# Editing a minibinder against an IS200-like transposase domain

The starting design is a 63-residue minibinder that lays its first strand along a strand of its target, a transposase IS200-like domain-containing protein from Desulfobacterales.

Target: MKYERALALQKLGRDPEGIHVQLKYHLAWNVRHRMSVFNPINDFISFAHDAFLLCSEKVNGFVELLYLAPDHVHLYIESDGELSVEEIIRRVKRFSNNAILEKYSFLREKLVKDTEIWDEAYFVETVG

Starting design: MTLEELVARLLSESRPGDLFIFRYRDEDGEVVEIQISASPDDPEDVALLLEIVRASYAPERRR

The predicted pose of the binder on its target:
């Protein structure tokens, strides 16, 4: 499916007088090998702020929901349409990967050497 | 899928203690964050979570 193009045609109506273009995505992806990384621990909330919520600034988006399961994540994020959804995902995965591996460096041993923590696959759904 | 529908689905698949972090802007434009631990087996907690989602998502009385 050409979700970026369909989104652009549907959501990028022109109104120079200030009607905002808001795109909303439901994004989800797994930890590589379905490892349980996000077990309940004392720092879980602080970690979520560092890894994902701050990443929304890197994509000029607004996260309305972050849900962390032990082996996957869901995000519900608003976007202004400047970045494709693929670029949004790429940036969020990259920044969150770095934050996670910096805080939980023991995970590098469980990942086959220098692999990233996230699986390459992802789920995207446009929402209204 | 709306945010409410997504939350309901995630709750049905969640385990107790899984974490939801909600963020919305209030009428002054300030970001409010709410953190909720999942209690999928407690209908009162499920209803409360969904009520929070509705309150944060439905800005119906704009001037």

Binder Ile21 and Arg23 form backbone hydrogen bonds with target Leu66 and Glu64. The binder's first helix rests Leu3, Leu6 and Leu10 on a patch of target His26, Leu65, Tyr67, His74 and Tyr76, while its second strand reaches target Ile45, His49 and Phe62. All structures and outcomes here are computed predictions, with no measurements behind them.

Edits always name binder residues, and each trial is built on and compared with the running best.

## Trial 1: R15H/L19P

Binder Arg15, in a loop, touches target Pro70, and Leu19, in the first strand, touches target Ile45. Upon R15H/L19P, the complex is predicted to form less readily. His15 makes no lasting contact, and Pro19 meets target His49 instead. Proline lacks a backbone NH and may disturb the strand, though the lost loop contact could also matter.

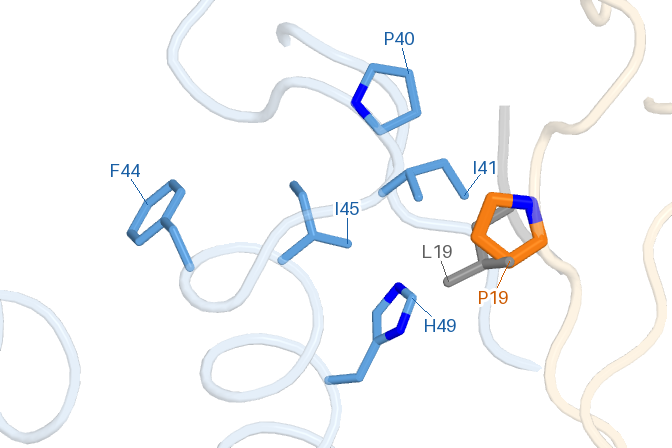
L19P near target Phe44, Ile45 and His49, with the old side chain gray, the new one orange and target residues blue. Only one of the repeated predictions is pictured each time, with dashes for its possible hydrogen bonds; the description keeps to bonds found in a majority of the models.

## Trial 2: L6H/D18L

Binder Leu6 lies against target His26, Leu65 and Tyr76, while Asp18 hydrogen-bonds to target Tyr67. With L6H/D18L, the design is predicted to be a looser binder than the running best. The pose shifts, His6 retains only Tyr76, now with a hydrogen bond, and Leu18 moves to target Ala69 and Pro70. A polar ring probably covers the patch less well, and leucine cannot replace aspartate's hydrogen bond.

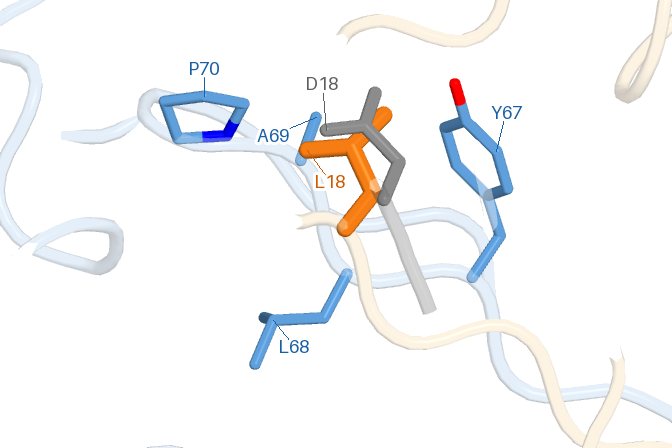
D18L beside target Tyr67, Ala69 and Pro70.

## Trial 3: L10M/V31F

Binder Leu10 contacts target Tyr67 and His74, and Val31, in the second strand, contacts target Phe62. Checked in silico, L10M/V31F looks like a major downgrade. No reliable pose emerges. The larger phenylalanine may crowd Phe62, but the two edits cannot be separated.

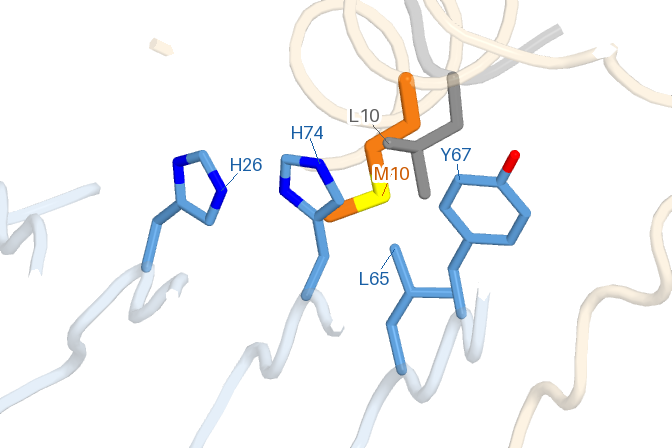
L10M with target Leu65, Tyr67 and His74.

## Trial 4: F20G/R23H

In the first strand, binder Phe20 covers target Leu65 and Tyr67. Binder Arg23 lies along target Leu53 and Phe62 and hydrogen-bonds to the backbone of Val63 and Glu64. Upon F20G/R23H, the modelled complex forms far less readily, and its arrangement is uncertain. Glycine removes a hydrophobic ring and loosens the strand, while histidine lacks arginine's reach; either could be responsible.

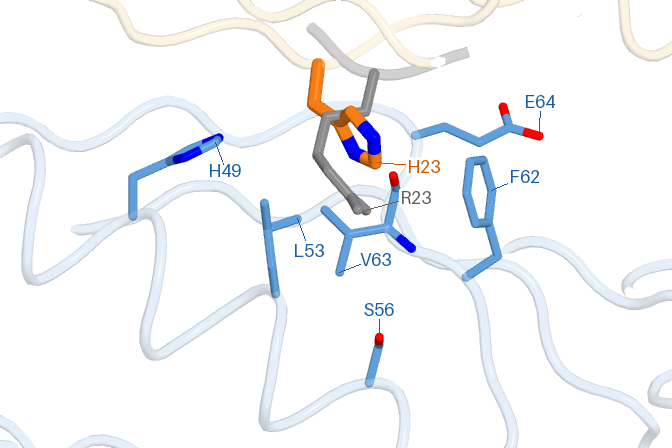
R23H near target Leu53, Phe62, Val63 and Glu64.

## Trial 5: L3E/Y57R

Binder Leu3 sits on target Leu65 and Tyr76, with a backbone hydrogen bond to the latter. Binder Tyr57, in the second helix, grazes target Lys24, Glu64 and Tyr76. L3E/Y57R yields a much looser predicted binder, with no dependable placement. Putting charges on this largely hydrophobic patch is a plausible cause.

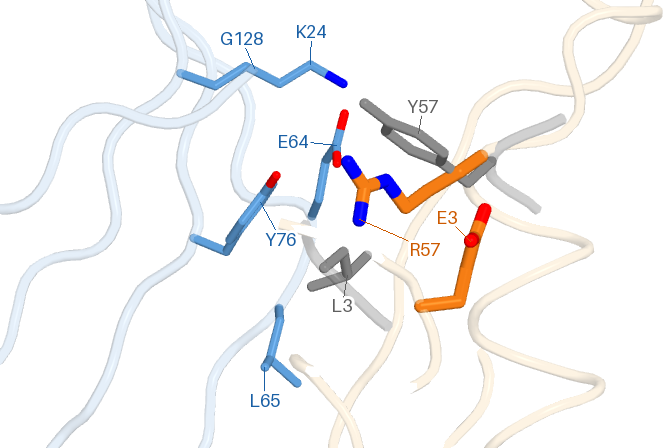
L3E/Y57R laid onto the earlier design's pose, near target Lys24, Glu64, Leu65 and Tyr76.

## Trial 6: L6F/L10F

These binder leucines, a helical turn apart, together span target His26, Leu65, Tyr67, His74 and Tyr76. In silico, L6F/L10F looks like a severe downgrade. The model cannot place the binder with confidence. Both replacements are hydrophobic, which suggests a problem of shape: the rigid rings may not fit where the leucines do.

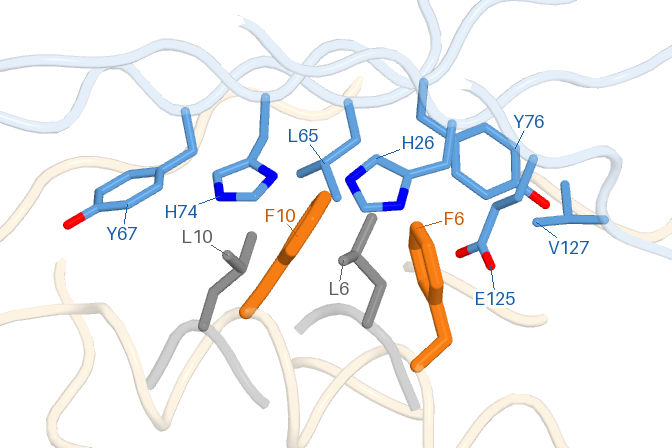
L6F/L10F against target His26, Leu65, Tyr67, His74 and Tyr76.

## Trial 7: I21F/Q35I

Binder Ile21 contacts target Leu53 and Leu66, and Gln35, in the second strand, touches target Ile45. Upon I21F/Q35I, the complex is predicted to form about as readily, so the running best stays. In a shifted pose, Phe21 keeps the backbone bond to Leu66 and trades Leu53 for target Ile45 and His49, while Ile35 loses contact. Gains and losses may cancel.

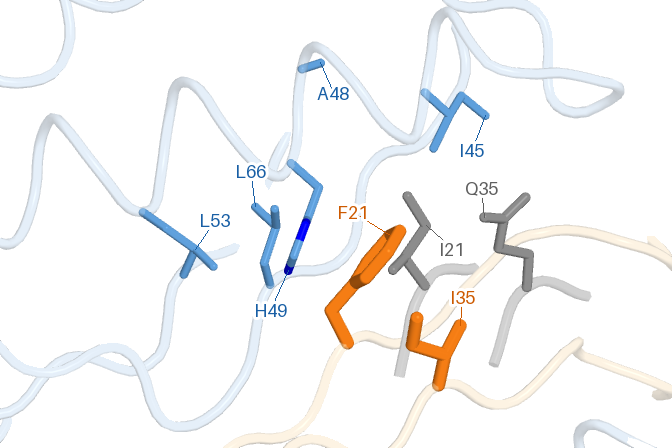
I21F/Q35I among target Ile45, His49, Leu53 and Leu66.

## Trial 8: T2S/S37L

Binder Thr2 only brushes target Tyr76, and Ser37, in the second strand, has no regular partner on the target. With T2S/S37L, the design is a tighter predicted binder and becomes the running best. Neither new residue adds a firm contact, but binder Met1 gains a backbone hydrogen bond to target Glu125, and Asp18 reaches target Ala69. The benefit may be indirect, through small adjustments in seating.

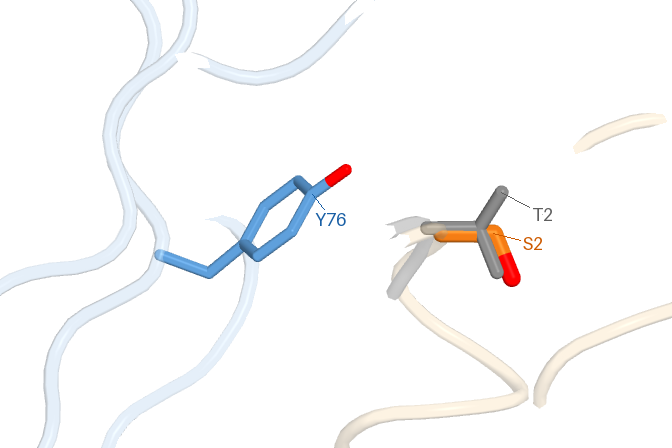
T2S beside target Tyr76.

## Trial 9: L6N/R23I

Binder Leu6 covers target His26, Leu65 and Tyr76, while Arg23 touches target Leu53 and Phe62 and bonds to the Val63 backbone. Computationally, L6N/R23I looks like a downgrade. Asn6, like the earlier histidine, hydrogen-bonds to Tyr76 but abandons the rest. Ile23 stays paired with target Glu64, yet loses Phe62 and the Val63 bond. The pose shifts, breaking the hydrogen bonds to target Glu125 and His49. Both replacements seem too small for their roles.

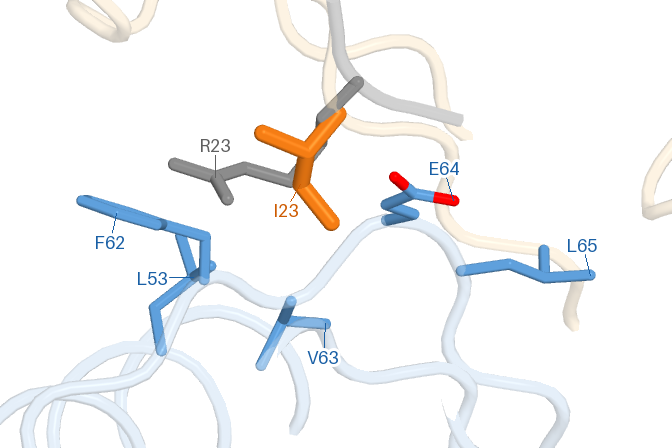
R23I with target Leu53, Phe62, Val63 and Glu64.

## Trial 10: V46Q/E60D

Neither binder Val46, in the second helix, nor Glu60, in the tail, consistently touches the target. Upon V46Q/E60D, the modelled complex forms more readily, and both edits are carried forward. The new residues also stay off the interface, while binder Val7 takes over a contact with target Leu65 from Phe22. That exchange does not clearly explain the gain.

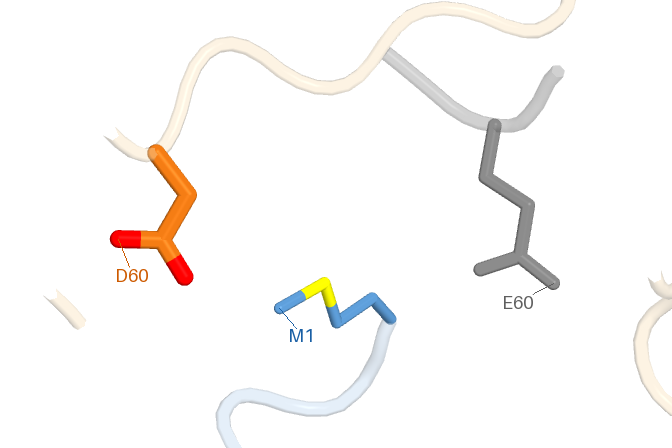
E60D and target Met1, with the old binder laid onto the new pose.

## Trial 11: V7L/L10M

In the first helix, binder Val7 touches target Leu65, and Leu10 touches target Tyr67 and His74. V7L/L10M gives a looser predicted binder. Both keep their partners and Met10 adds Leu65, but binder Leu3 loses its backbone bond to target Tyr76, and Asp18 leaves target Ala69. The longer side chains may nudge the helix out of place.

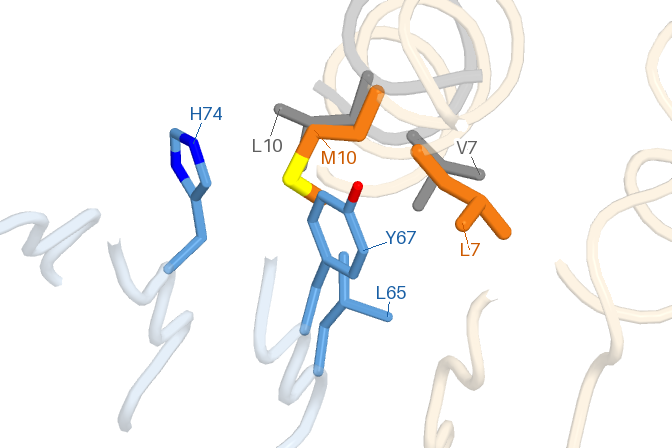
V7L/L10M over target Leu65, Tyr67 and His74.

## Trial 12: E33D/R63Y

Binder Glu33, in the second strand, hydrogen-bonds to target His49, while the terminal Arg63 has no stable contact. Checked in silico, E33D/R63Y looks like a large downgrade. Asp33 merely skims target Leu53, and Tyr63 stays unengaged. The pose shifts, taking binder Leu19 off target Phe44 and Ile45. Aspartate keeps the charge but is probably too short for His49, although R63Y may contribute.

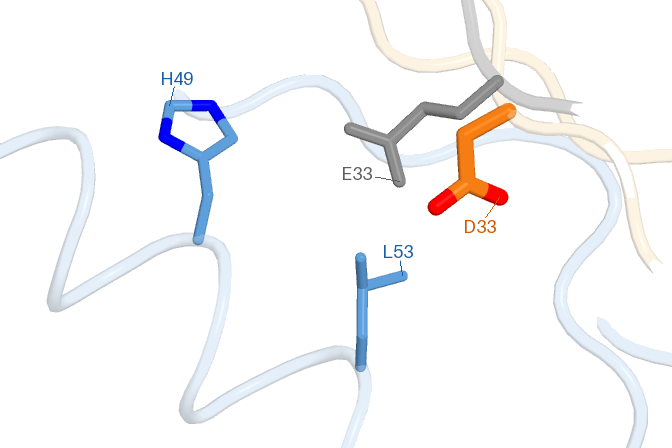
E33D near target His49 and Leu53.

## Trial 13: L3M/L37S

Binder Leu3 holds target Leu65 and Tyr76, and Leu37 now lightly touches target Phe44. Upon L3M/L37S, the complex is predicted to form far less readily. Met3 adds target Glu64 but loses the backbone bond to Tyr76, and the restored Ser37 makes no contact. As the pose shifts, binder Val7 leaves target Leu65 and Leu19 leaves Phe44. Either leucine may be helping to seat the binder.

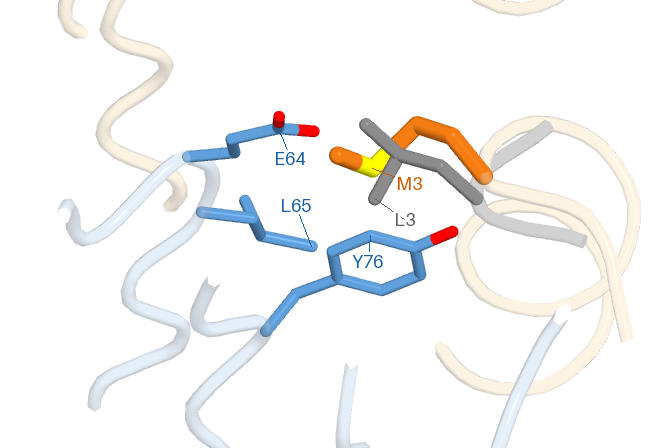
L3M with target Glu64, Leu65 and Tyr76.

## Trial 14: I21M/R63Y

Binder Ile21 rests against target Leu53 and Leu66, whereas Arg63 lies off the interface. With I21M/R63Y, the design is expected to bind much more loosely. Met21 keeps its partners and adds target His49, and binder Tyr57 gains a hydrogen bond to the target Glu64 backbone. However, binder Val7 and Leu19 lose target Leu65 and Phe44, respectively. The contacts hardly explain so large a drop. Tyr63 again finds no partner, but its presence in both this trial and trial 12 makes it a suspect.

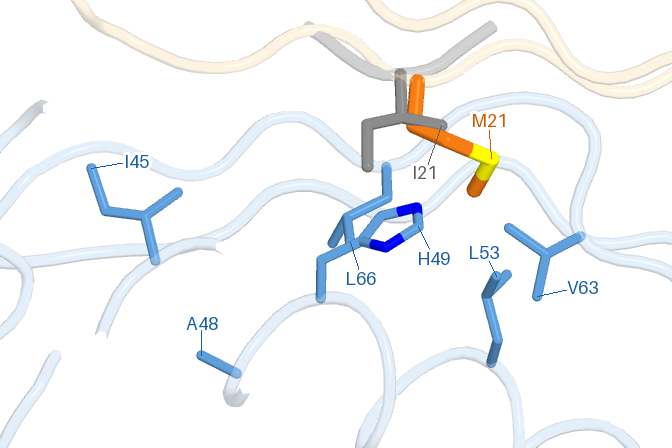
I21M among target His49, Leu53 and Leu66.

## Trial 15: L10Y/D18S

Binder Leu10 and Asp18 both meet target Tyr67, with Leu10 also touching His74 and Asp18 touching Ala69. In silico, L10Y/D18S looks like a steep downgrade. Tyr10 leaves Tyr67 to hydrogen-bond with target His26 and His74, while Ser18 keeps the Tyr67 bond but loses Ala69. The shifted pose gives binder Arg15 a salt bridge to target Asp71, yet pulls Leu6 and Val7 off target Leu65. The new polar bonds apparently cannot repay the lost hydrophobic packing.

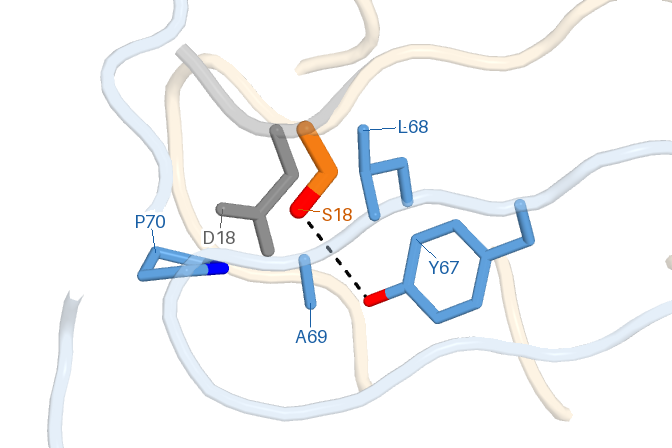
D18S beside target Tyr67 and Ala69.

## Trial 16: D42Q/L49F

Binder Asp42, in a loop, and Leu49, in the second helix, make no sustained contact with the target. Upon D42Q/L49F, the complex is predicted to form more readily, making this the running best. Neither new residue engages the target, so contacts do not explain the result. An effect on the binder's own fold is possible.

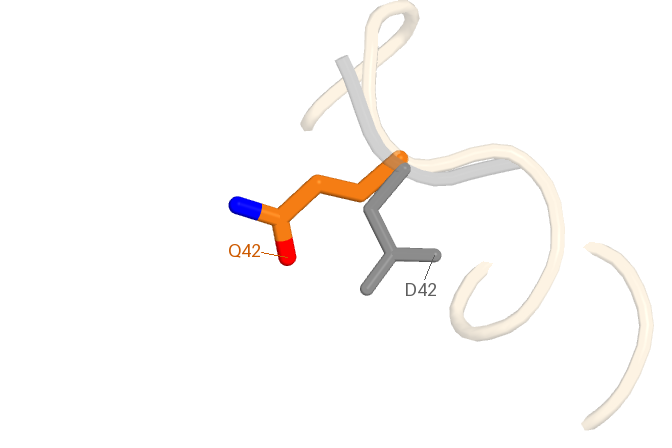
D42Q, with no target residue close enough to be drawn.

## Trial 17: S14A/Q35E

Binder Ser14, in a loop, skirts target Tyr67, and Gln35 leans on target Ile45. S14A/Q35E produces a far looser predicted binder. Ala14 remains marginal, Glu35 loses Ile45, and the shifted pose breaks the backbone bonds from binder Met1 and Leu3 to target Glu125 and Tyr76. Isoleucine at position 35 also lost Ile45 in a neutral trial, so the added charge or S14A may matter more than that contact.

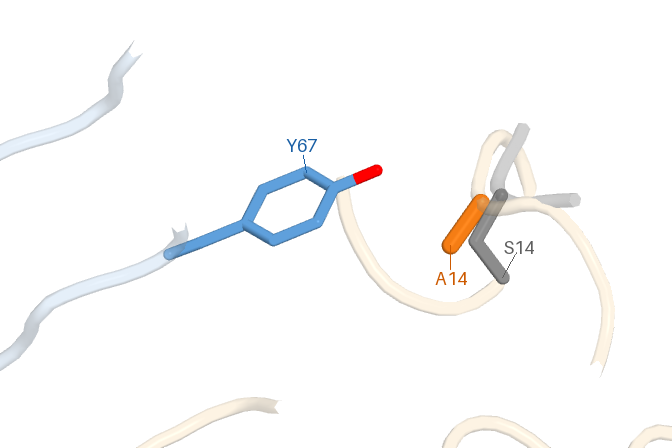
S14A near target Tyr67.

## The resulting design

The overall best is the design from trial 16, carrying T2S/S37L/D42Q/V46Q/L49F/E60D. It is predicted to bind far better than the start, with a confidently modelled interface.

Final design: MSLEELVARLLSESRPGDLFIFRYRDEDGEVVEIQILASPDQPEDQALFLEIVRASYAPDRRR

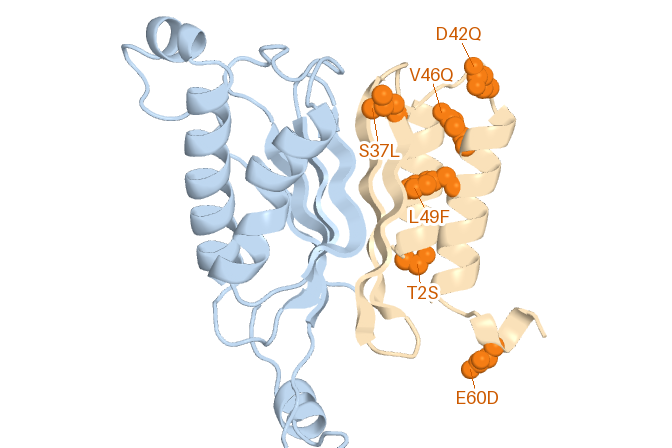
The whole final complex, with the target pale blue, the binder pale orange and side chains that differ from the start as orange spheres.

## What this target wants from a binder

The predictions favor a strand that pairs binder positions 19, 21 and 23 with the backbone of target Leu68, Leu66 and Glu64. Hydrophobic side chains suit the first two: Leu19 covers target Phe44 and Ile45, and Ile21 covers Leu53 and Leu66, though phenylalanine at 21 is tolerated alongside Q35I. Position 23 favors arginine, long enough to lie along target Phe62 and bond to the Val63 backbone.

Over the target patch around Leu65, Tyr67 and Tyr76, the models prefer binder Leu3, Leu6, Val7 and Leu10, backed by Phe20. At the rim, they favor Asp18 and Glu33 for hydrogen bonds to target Tyr67 and His49, and binder Val31, Gln35 and Leu37 against target Phe62, Ile45 and Phe44.

The predictions argue against polar, charged or bulkier replacements on the first helix's contact face, proline or glycine in the pairing strand, shortening Glu33, and possibly tyrosine at 63. Because all edits come in pairs, these single-position preferences remain inferences. Every predicted gain comes from editing positions with little or no target contact while leaving the main interface residues in place.